Fitting a minibinder to the acetyltransferase HPA2

A protein surface that mixes hydrocarbon with positive charge sets a binder two tasks: to cover the nonpolar groups, and to leave the charged ones with water or a suitable partner. This site on the bacterial histone acetyltransferase HPA2 posed that problem, with leucine and valine lying among lysines and arginines on a helix and its neighbouring loops and strands.

Target sequence: MKIELVDSTPHHPDALSLLDELSAELRAITGSDGTARFRTGDLDHPRSVFLLARQDGRAVGCGALRPLEAAGDPHVAEIKRMYARERGRGIGAAVLAALEARAHSFGYREIWLETRKVNLKAVGFYQRLGYRVRENYGPYVGRTEAVCFEKALPGA

Starting binder, 66 residues: DEEDEEELLEDYLVALQFLEELYEDYLKKGSKKGKGKKSSSDYGFKSEEEFLEYLEIFRKQFFPDR

The two are predicted to dock like this:
């Protein structure tokens, strides 16, 4: 029942398996696997993290956080590579909460993210967890297939 | 289990509300008198055909066995 969040890398065997599943899901939904905007080197920054979620020792989800250069503001982070192996078990919410806590500990004030409008599970998920639609940013400007979200982190 | 079902139901309802808002926006901007080029939202549907496509996408994502 307890979901544990641990620091990892996108190269870890369990992470590779989850990321392969995410890519397959995104291809089925959008026709693209979502890798064009995320490279493994994108997490080499000191204010970035890749988390694995484990339940009973098994990897069940993941997510990444990184600085968002396109925002032009060092207080904005971006979430990428969110995945939960099973929906409705609180895995996605646990990963997101942990990424938000790490974003706060790194000194970020906001988190932005993008998903495709056709990925309606993700749209429902983020909005339920307090993310609100915002103007498209960075590579998404002018892209009508993208929807961007934002959430302010509590001030310290 | 019941908490798991409530999470899925909430995601479903929020996603459906998102689609309904996009469709309502399309209807308000649409003009049956001519060339409805009144799309002012980056997120709005451009046609009824697009809305129908999103309904099928919604069905497949939330009810994949149907």
């Amino acid at each position: 029942m307890k979901i544990e969040l641990v620091d990892s890398t996108p190269h870890h065997p369990d992470a590779l398996s989850l990321l392969d599943e995410l890519s397959a899901e995104l291809r089925a939904i959008t026709g693209s696997d979502g890798t064009a905007r995320f490279r493994t080197g994108d997490l080499d920054h000191p204010r970035s993290v890749f988390l694995l979620a484990r339940q009973d020792g098994r990897a069940v989800g993941c997510g990444a956080l990184r600085p968002l250069e396109a925002a032009g503001d060092p207080h904005v982070a971006e979430i990428k590579r969110m995945y939960a192996r099973e929906r409705g078990r609180g895995i996605g919410a646990a990963v997101l909460a942990a990424l938000e806590a790490r974003a706060h500990s790194f000194g970020y004030r906001e988190i932005w993210l993008e998903t495709r409008k056709v990925n309606l599970k993700a749209v429902g998920f983020y909005q339920r967890l307090g993310y609100r639609v915002r103007e498209n940013y960075g590579p998404y400007v002018g892209r009508t297939e993208a929807v961007c979200f934002e959430k302010a982190l509590p001030g310290a | 289990d019941e908490e798991d079902e409530e999470e899925l139901l909430e995601d479903y309802l929020v996603a459906l509300q998102f689609l309904e808002e996009l469709y309502e926006d399309y209807l308000k901007k649409g003009s049956k008198k001519g060339k409805g080029k009144k799309s002012s939202s980056d997120y709005g549907f451009k046609s009824e055909e697009e809305f129908l496509e999103y309904l099928e996408i919604f069905r497949k994502q939330f009810f994949p066995d149907r």

All structures and binding outcomes here were predicted by computer, not measured.

At the start, the binder's first helix ran from the target's Gly88 loop past Arg128 to Leu120. Its second helix met target residues Lys117 to Lys121, and its connecting loop reached target Val133 and Val147. Each round altered the current lead, meaning the best design up to that point.

Round one changed binder Val14 to Asn and Tyr43 to Ile, and the predicted effect was strongly positive. On the first helix, Asn14 kept valine's contacts with target Gly124 and Gln127 and added a hydrogen bond to the Gly124 backbone. In the loop, Ile43 retained the backbone hydrogen bond to target Lys117 and still touched Val147, while target Val133 now met binder Phe18. The new bond or the smaller loop residue may have helped. Both changes were carried forward.

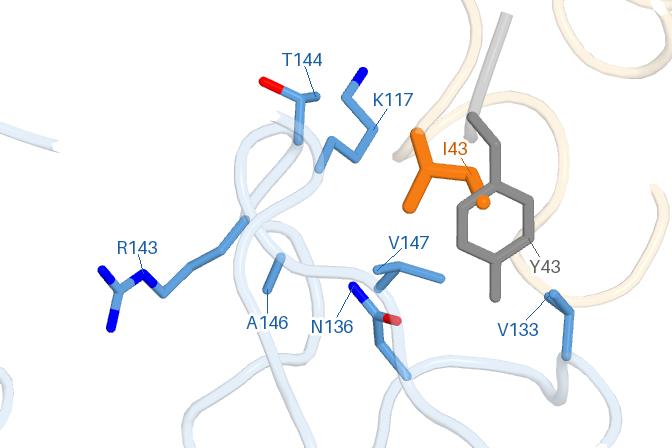
Binder Tyr43 to Ile, with the old side chain gray, the new one orange, and target residues including Lys117, Val133 and Val147 blue. Here and below, any dashes link polar atoms that lie close in one sampled model; a bond that most other predictions lack is treated as absent in the text.

With Asp4 to Glu and Leu19 to Ala, both on the first helix, the binder underperformed the current lead by far in silico. The longer Glu4 stayed against target Gly88 and reached Arg89 for a salt bridge, but Ala19 lost contact with target Leu120. New polar contacts also formed at target Lys117, yet these gains apparently could not make up for the lost nonpolar cover.

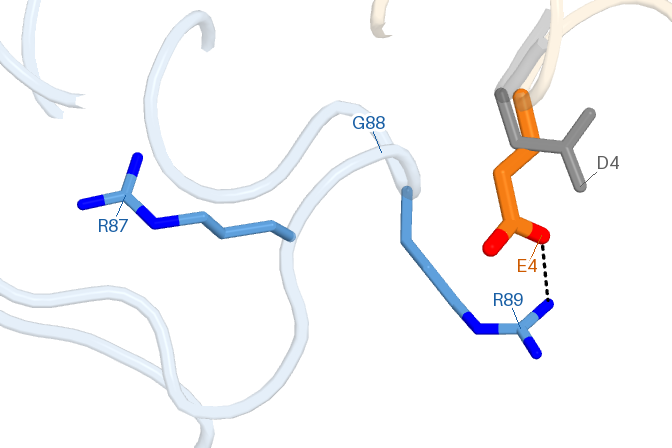
Binder Asp4 to Glu, beside target Arg87, Gly88 and Arg89.

The third round, Asp11 to Ile and Gly44 to Asp, had a large negative predicted effect. Ile11 lay against target Lys121, Gly124 and Phe125 but could not keep aspartate's salt bridge to Arg128, which paired with binder Glu10. In the loop, Asp44 gained a hydrogen bond to target Thr144, while Ile43 lost its backbone bond to target Lys117. Either exchange could have been costly.

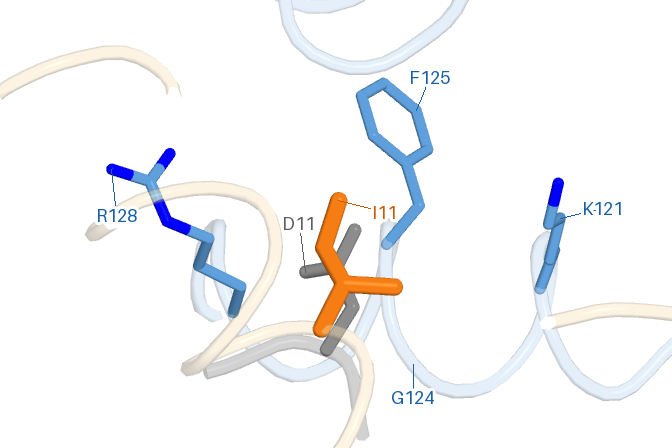
Binder Asp11 to Ile, with target Lys121, Gly124, Phe125 and Arg128.

Changing Asn14 to Gly and Ala15 to Gln gave a binder that greatly underperformed in silico. These neighbours had rested on the target helix, Asn14 at Gly124 and Gln127 and Ala15 at Leu120. The variant could not be placed reliably, so its contacts were unknown. Glycine may have loosened the binder helix, or glutamine may have crowded a space suited to a methyl group.

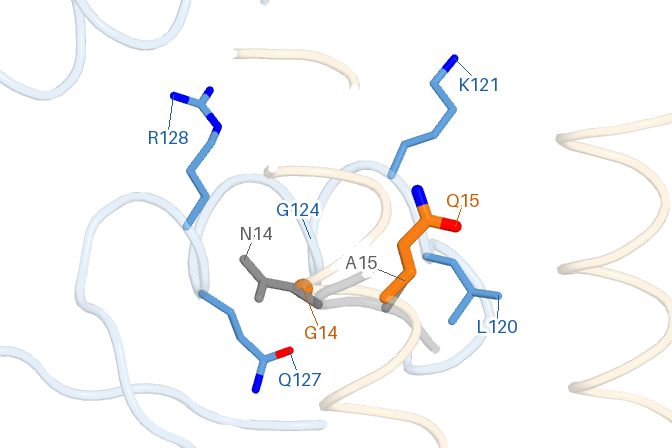
Binder Asn14 to Gly and Ala15 to Gln, near target Leu120, Gly124 and Gln127.

On the second helix, Tyr54 to Phe came with Gln61 to Ala, and the predicted effect was sharply negative. Phe54 preserved the ring's contacts with target Lys117 and Val118. Ala61, however, lacked the amide that had hydrogen-bonded to the target backbone at Val118, Leu120 and Lys121, and it held on only to Lys121. Losing that amide seemed the likelier cause.

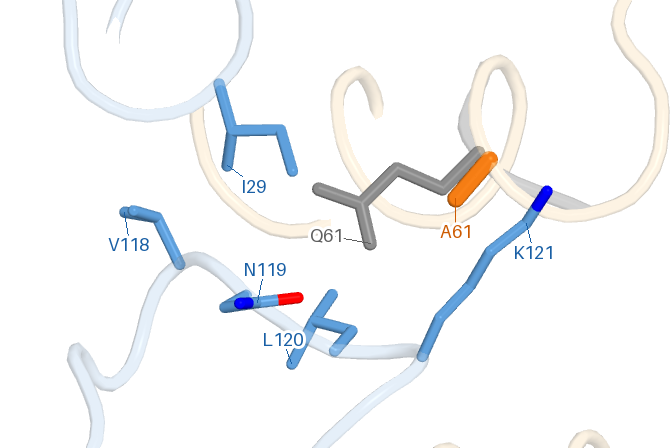
Binder Gln61 to Ala, facing target Val118, Asn119, Leu120 and Lys121.

Round six combined Ala15 to Ile with Asp42 to Asn and underperformed by a wide margin in silico. Loop residue 42 only grazed the target in either form. Ile15 kept alanine's contact with target Leu120 and spread onto Gly124, while binder Asn14 lost Gly124 and binder Leu19 lost Leu120. The branched side chain may have wedged its neighbours away.

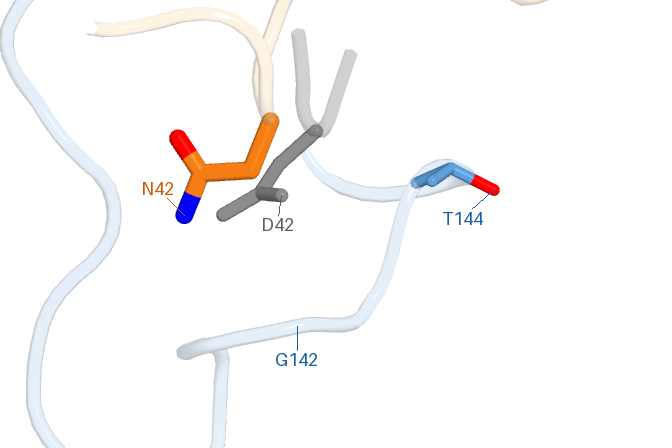
Binder Asp42 to Asn, near target Gly142 and Thr144.

For Leu8 to Val with Phe18 to Leu, the predicted effect was strongly negative. Binder Leu8 had touched target Gly88, and the Phe18 ring had nestled among target Lys117, Leu120, Val123, Val133 and Val147. No dependable arrangement emerged for the variant. Leucine may have filled that largely nonpolar patch poorly, although valine, less favourable in a helix, could also have contributed.

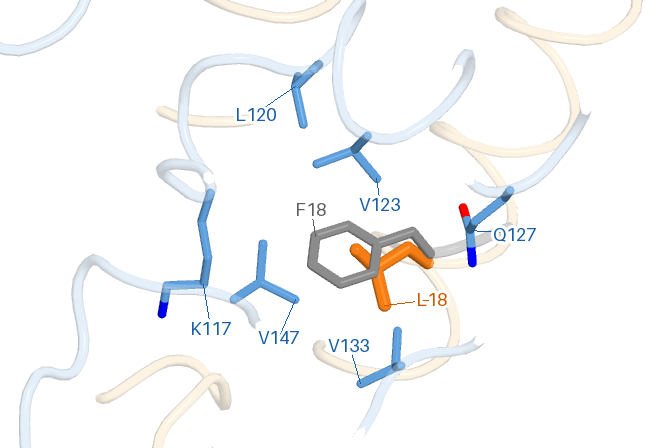
Binder Phe18 to Leu, among target Leu120, Val123, Val133 and Val147.

The next binder, carrying Glu7 to Ile and Phe62 to Asn, underperformed heavily in silico. Ile7 touched target Gly88 in place of glutamate's salt bridge to Arg128. On the second helix, Asn62 made no lasting contact where the ring had covered target Leu120 and Lys121. An ion pair and a nonpolar contact went together, so their costs could not be separated.

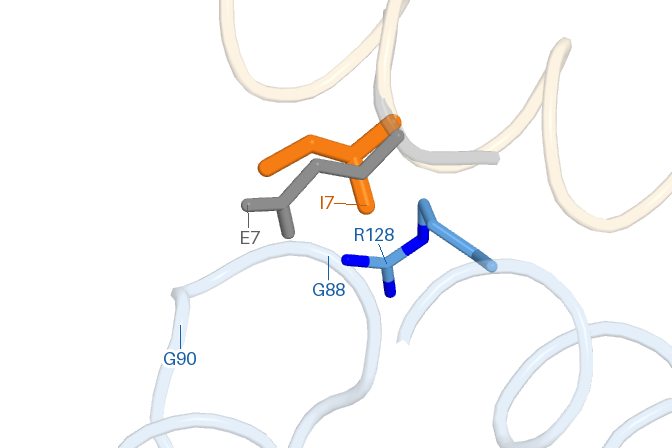
Binder Glu7 to Ile, with target Gly88, Gly90 and Arg128.

Asp11 to Phe and Phe62 to Pro followed, with a large negative predicted effect. The binder's placement was too uncertain to read new contacts. Phenylalanine could not have supplied the charge that paired with target Arg128, and proline both removed the ring beside target Leu120 and Lys121 and risked distorting the second helix.

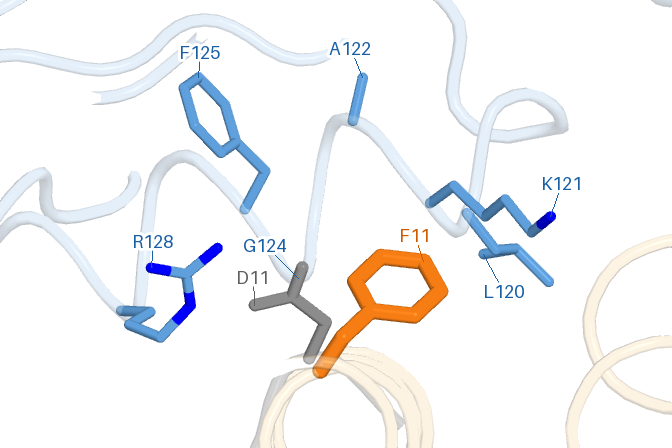
Binder Asp11 to Phe, overlaid on the current lead's pose near target Gly124, Phe125 and Arg128.

In round ten, Asn14 to Leu and Ile43 to Asn had a roughly neutral predicted effect, and the current lead was retained. Leu14 gave up target Gly124 but lay against Gln127 and Arg128, with a backbone hydrogen bond to Gln127. Asn43 left target Val147 for Lys117 and kept its backbone bond there. Evidently neither Asn14 nor Ile43 was indispensable, though opposing effects could have cancelled.

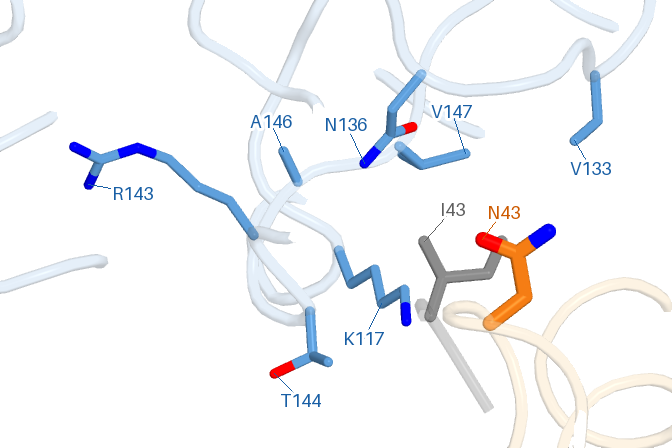
Binder Ile43 to Asn, with target Lys117, Val133 and Val147.

Pairing Gly44 to Ser with Tyr54 to Gln made the binder underperform severely in silico. Gly44 had only brushed target Lys117, whereas the Tyr54 ring had rested on Lys117 and Val118. Neither replacement held a steady contact, the binder shifted, and the hydrogen bonds from Asn14 and Ile43 disappeared. The ring, or glycine's flexibility in the loop, may have helped set the binder's position.

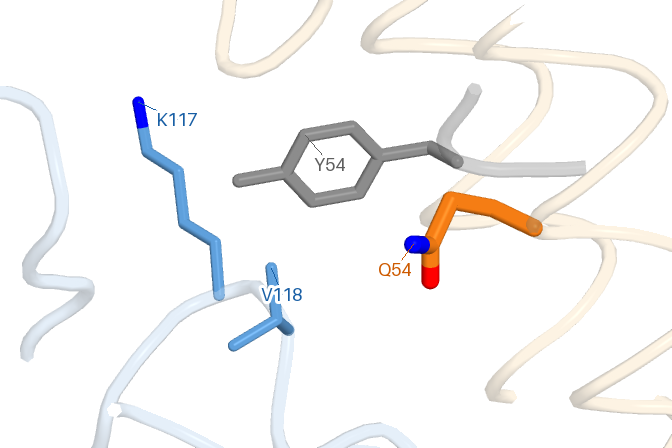
Binder Tyr54 to Gln, beside target Lys117 and Val118.

The predicted effect of Ala15 to Ser with Phe18 to Trp was strongly negative. Each gained a hydrogen bond to the target backbone, Ser15 at Leu120 and Trp18 at Lys117. Yet the larger ring no longer touched target Leu120 or Val133, and binder Leu19 also lost Leu120. Added hydrogen bonds seemed a poor exchange for close nonpolar fit.

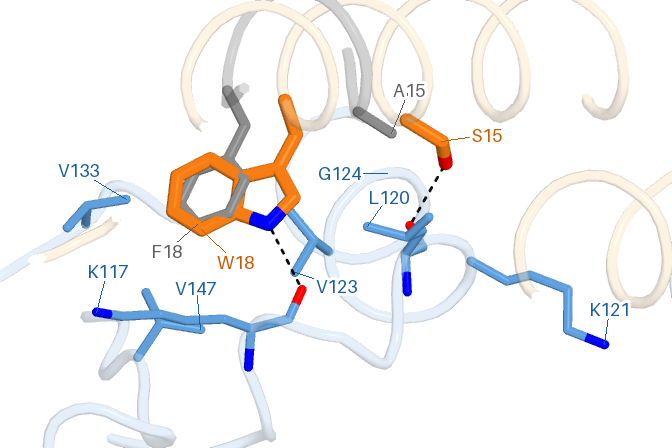
Binder Ala15 to Ser and Phe18 to Trp, with target Lys117, Leu120, Val123 and Val133.

Round thirteen changed Asp4 to Tyr and Phe58 to Tyr, and the variant greatly underperformed in silico. Asp4 had met target Gly88, and Phe58 had leaned on target Leu120 from the second helix. Without a trustworthy complex, contacts could not explain the result. A hydroxyl buried beside Leu120 and extra bulk at the target loop were both possible liabilities.

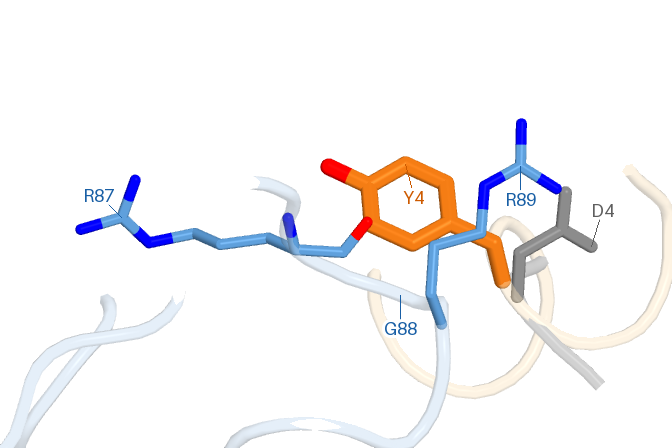
Binder Asp4 to Tyr, overlaid on the current lead's pose beside target Arg87, Gly88 and Arg89.

When Phe18 to Ile accompanied Ser39 to Glu, the predicted effect was steeply negative. Ser39, in the binder loop, had made no lasting target contact, and the variant found no convincing position. Suspicion fell mainly on Ile18, whose branched shape was unlikely to span target Leu120 and the nearby valines as the flat ring had.

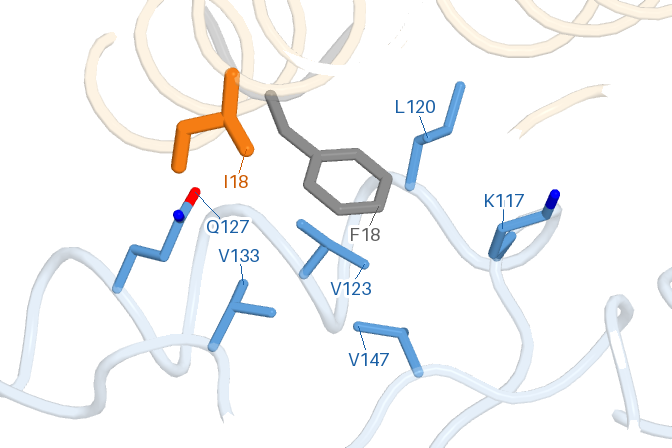
Binder Phe18 to Ile, overlaid on the current lead's pose among target Leu120, Val123, Val133 and Val147.

A binder with Phe18 to Met and Glu50 to Gly underperformed by far in silico. Its contacts could not be established. Flexible methionine may have been a poor substitute for a rigid ring on the nonpolar patch. Although Glu50 had only skimmed target Lys117, glycine there could also have destabilized the second helix.

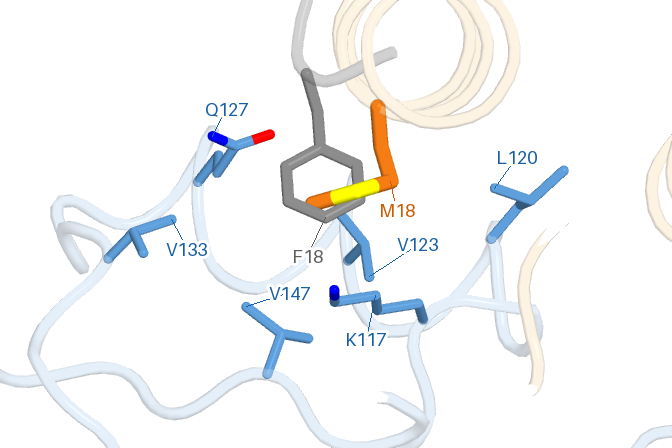
Binder Phe18 to Met, with target Lys117, Leu120, Val123 and Val147.

Round sixteen changed Glu3 to Asp and Leu19 to Ile, and this binder outperformed the current lead in silico. Residue 3 had no steady target contact before or after, and Ile19 touched target Leu120 as leucine had. The gains appeared on the second helix, where Glu50 formed a salt bridge with target Lys117 and Ile57 reached target Leu120. Isoleucine may have adjusted how the helices settled, but neither change was tested alone. Both were kept.

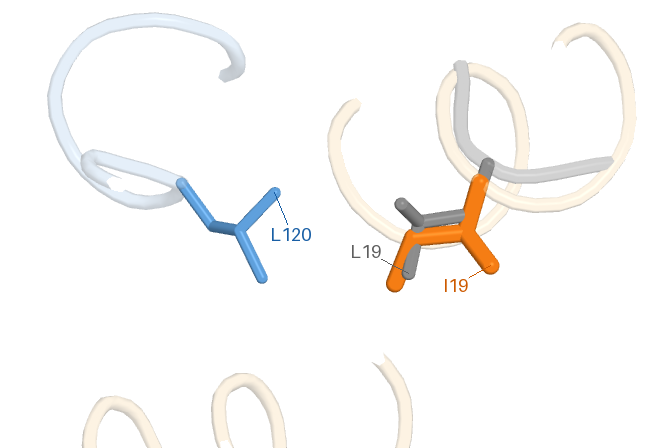
Binder Leu19 to Ile, against target Leu120.

The best design overall thus carried Glu3 to Asp, Val14 to Asn, Leu19 to Ile and Tyr43 to Ile, and it far outperformed the starting binder in silico.

Final sequence: DEDDEEELLEDYLNALQFIEELYEDYLKKGSKKGKGKKSSSDIGFKSEEEFLEYLEIFRKQFFPDR

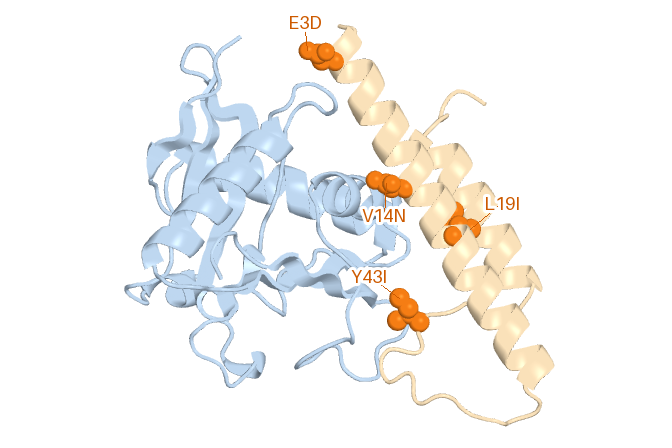
The whole final complex, with the target pale blue, the binder pale orange and side chains that differ from the start as orange spheres.

The predictions favoured a binder that surrounded target Leu120 with closely fitted nonpolar groups: small Ala15, aliphatic Ile19 and Ile57, and phenylalanines at 18, 58 and 62, with a ring at 54 over target Lys117 and Val118. Around this core they favoured acids at binder positions 7 and 11 for target Arg128, an acid at 50 for target Lys117, and the Gln61 amide for the target backbone. Binder positions 14 and 43 accepted polar or nonpolar side chains in the combinations tried, with hydrogen bonding maintained. Because changes came in pairs, these preferences remained inferences. The changes to avoid appeared to be replacing Phe18, enlarging Ala15, uncovering target Leu120, removing its neighbours' polar partners, and putting glycine or proline into the helices.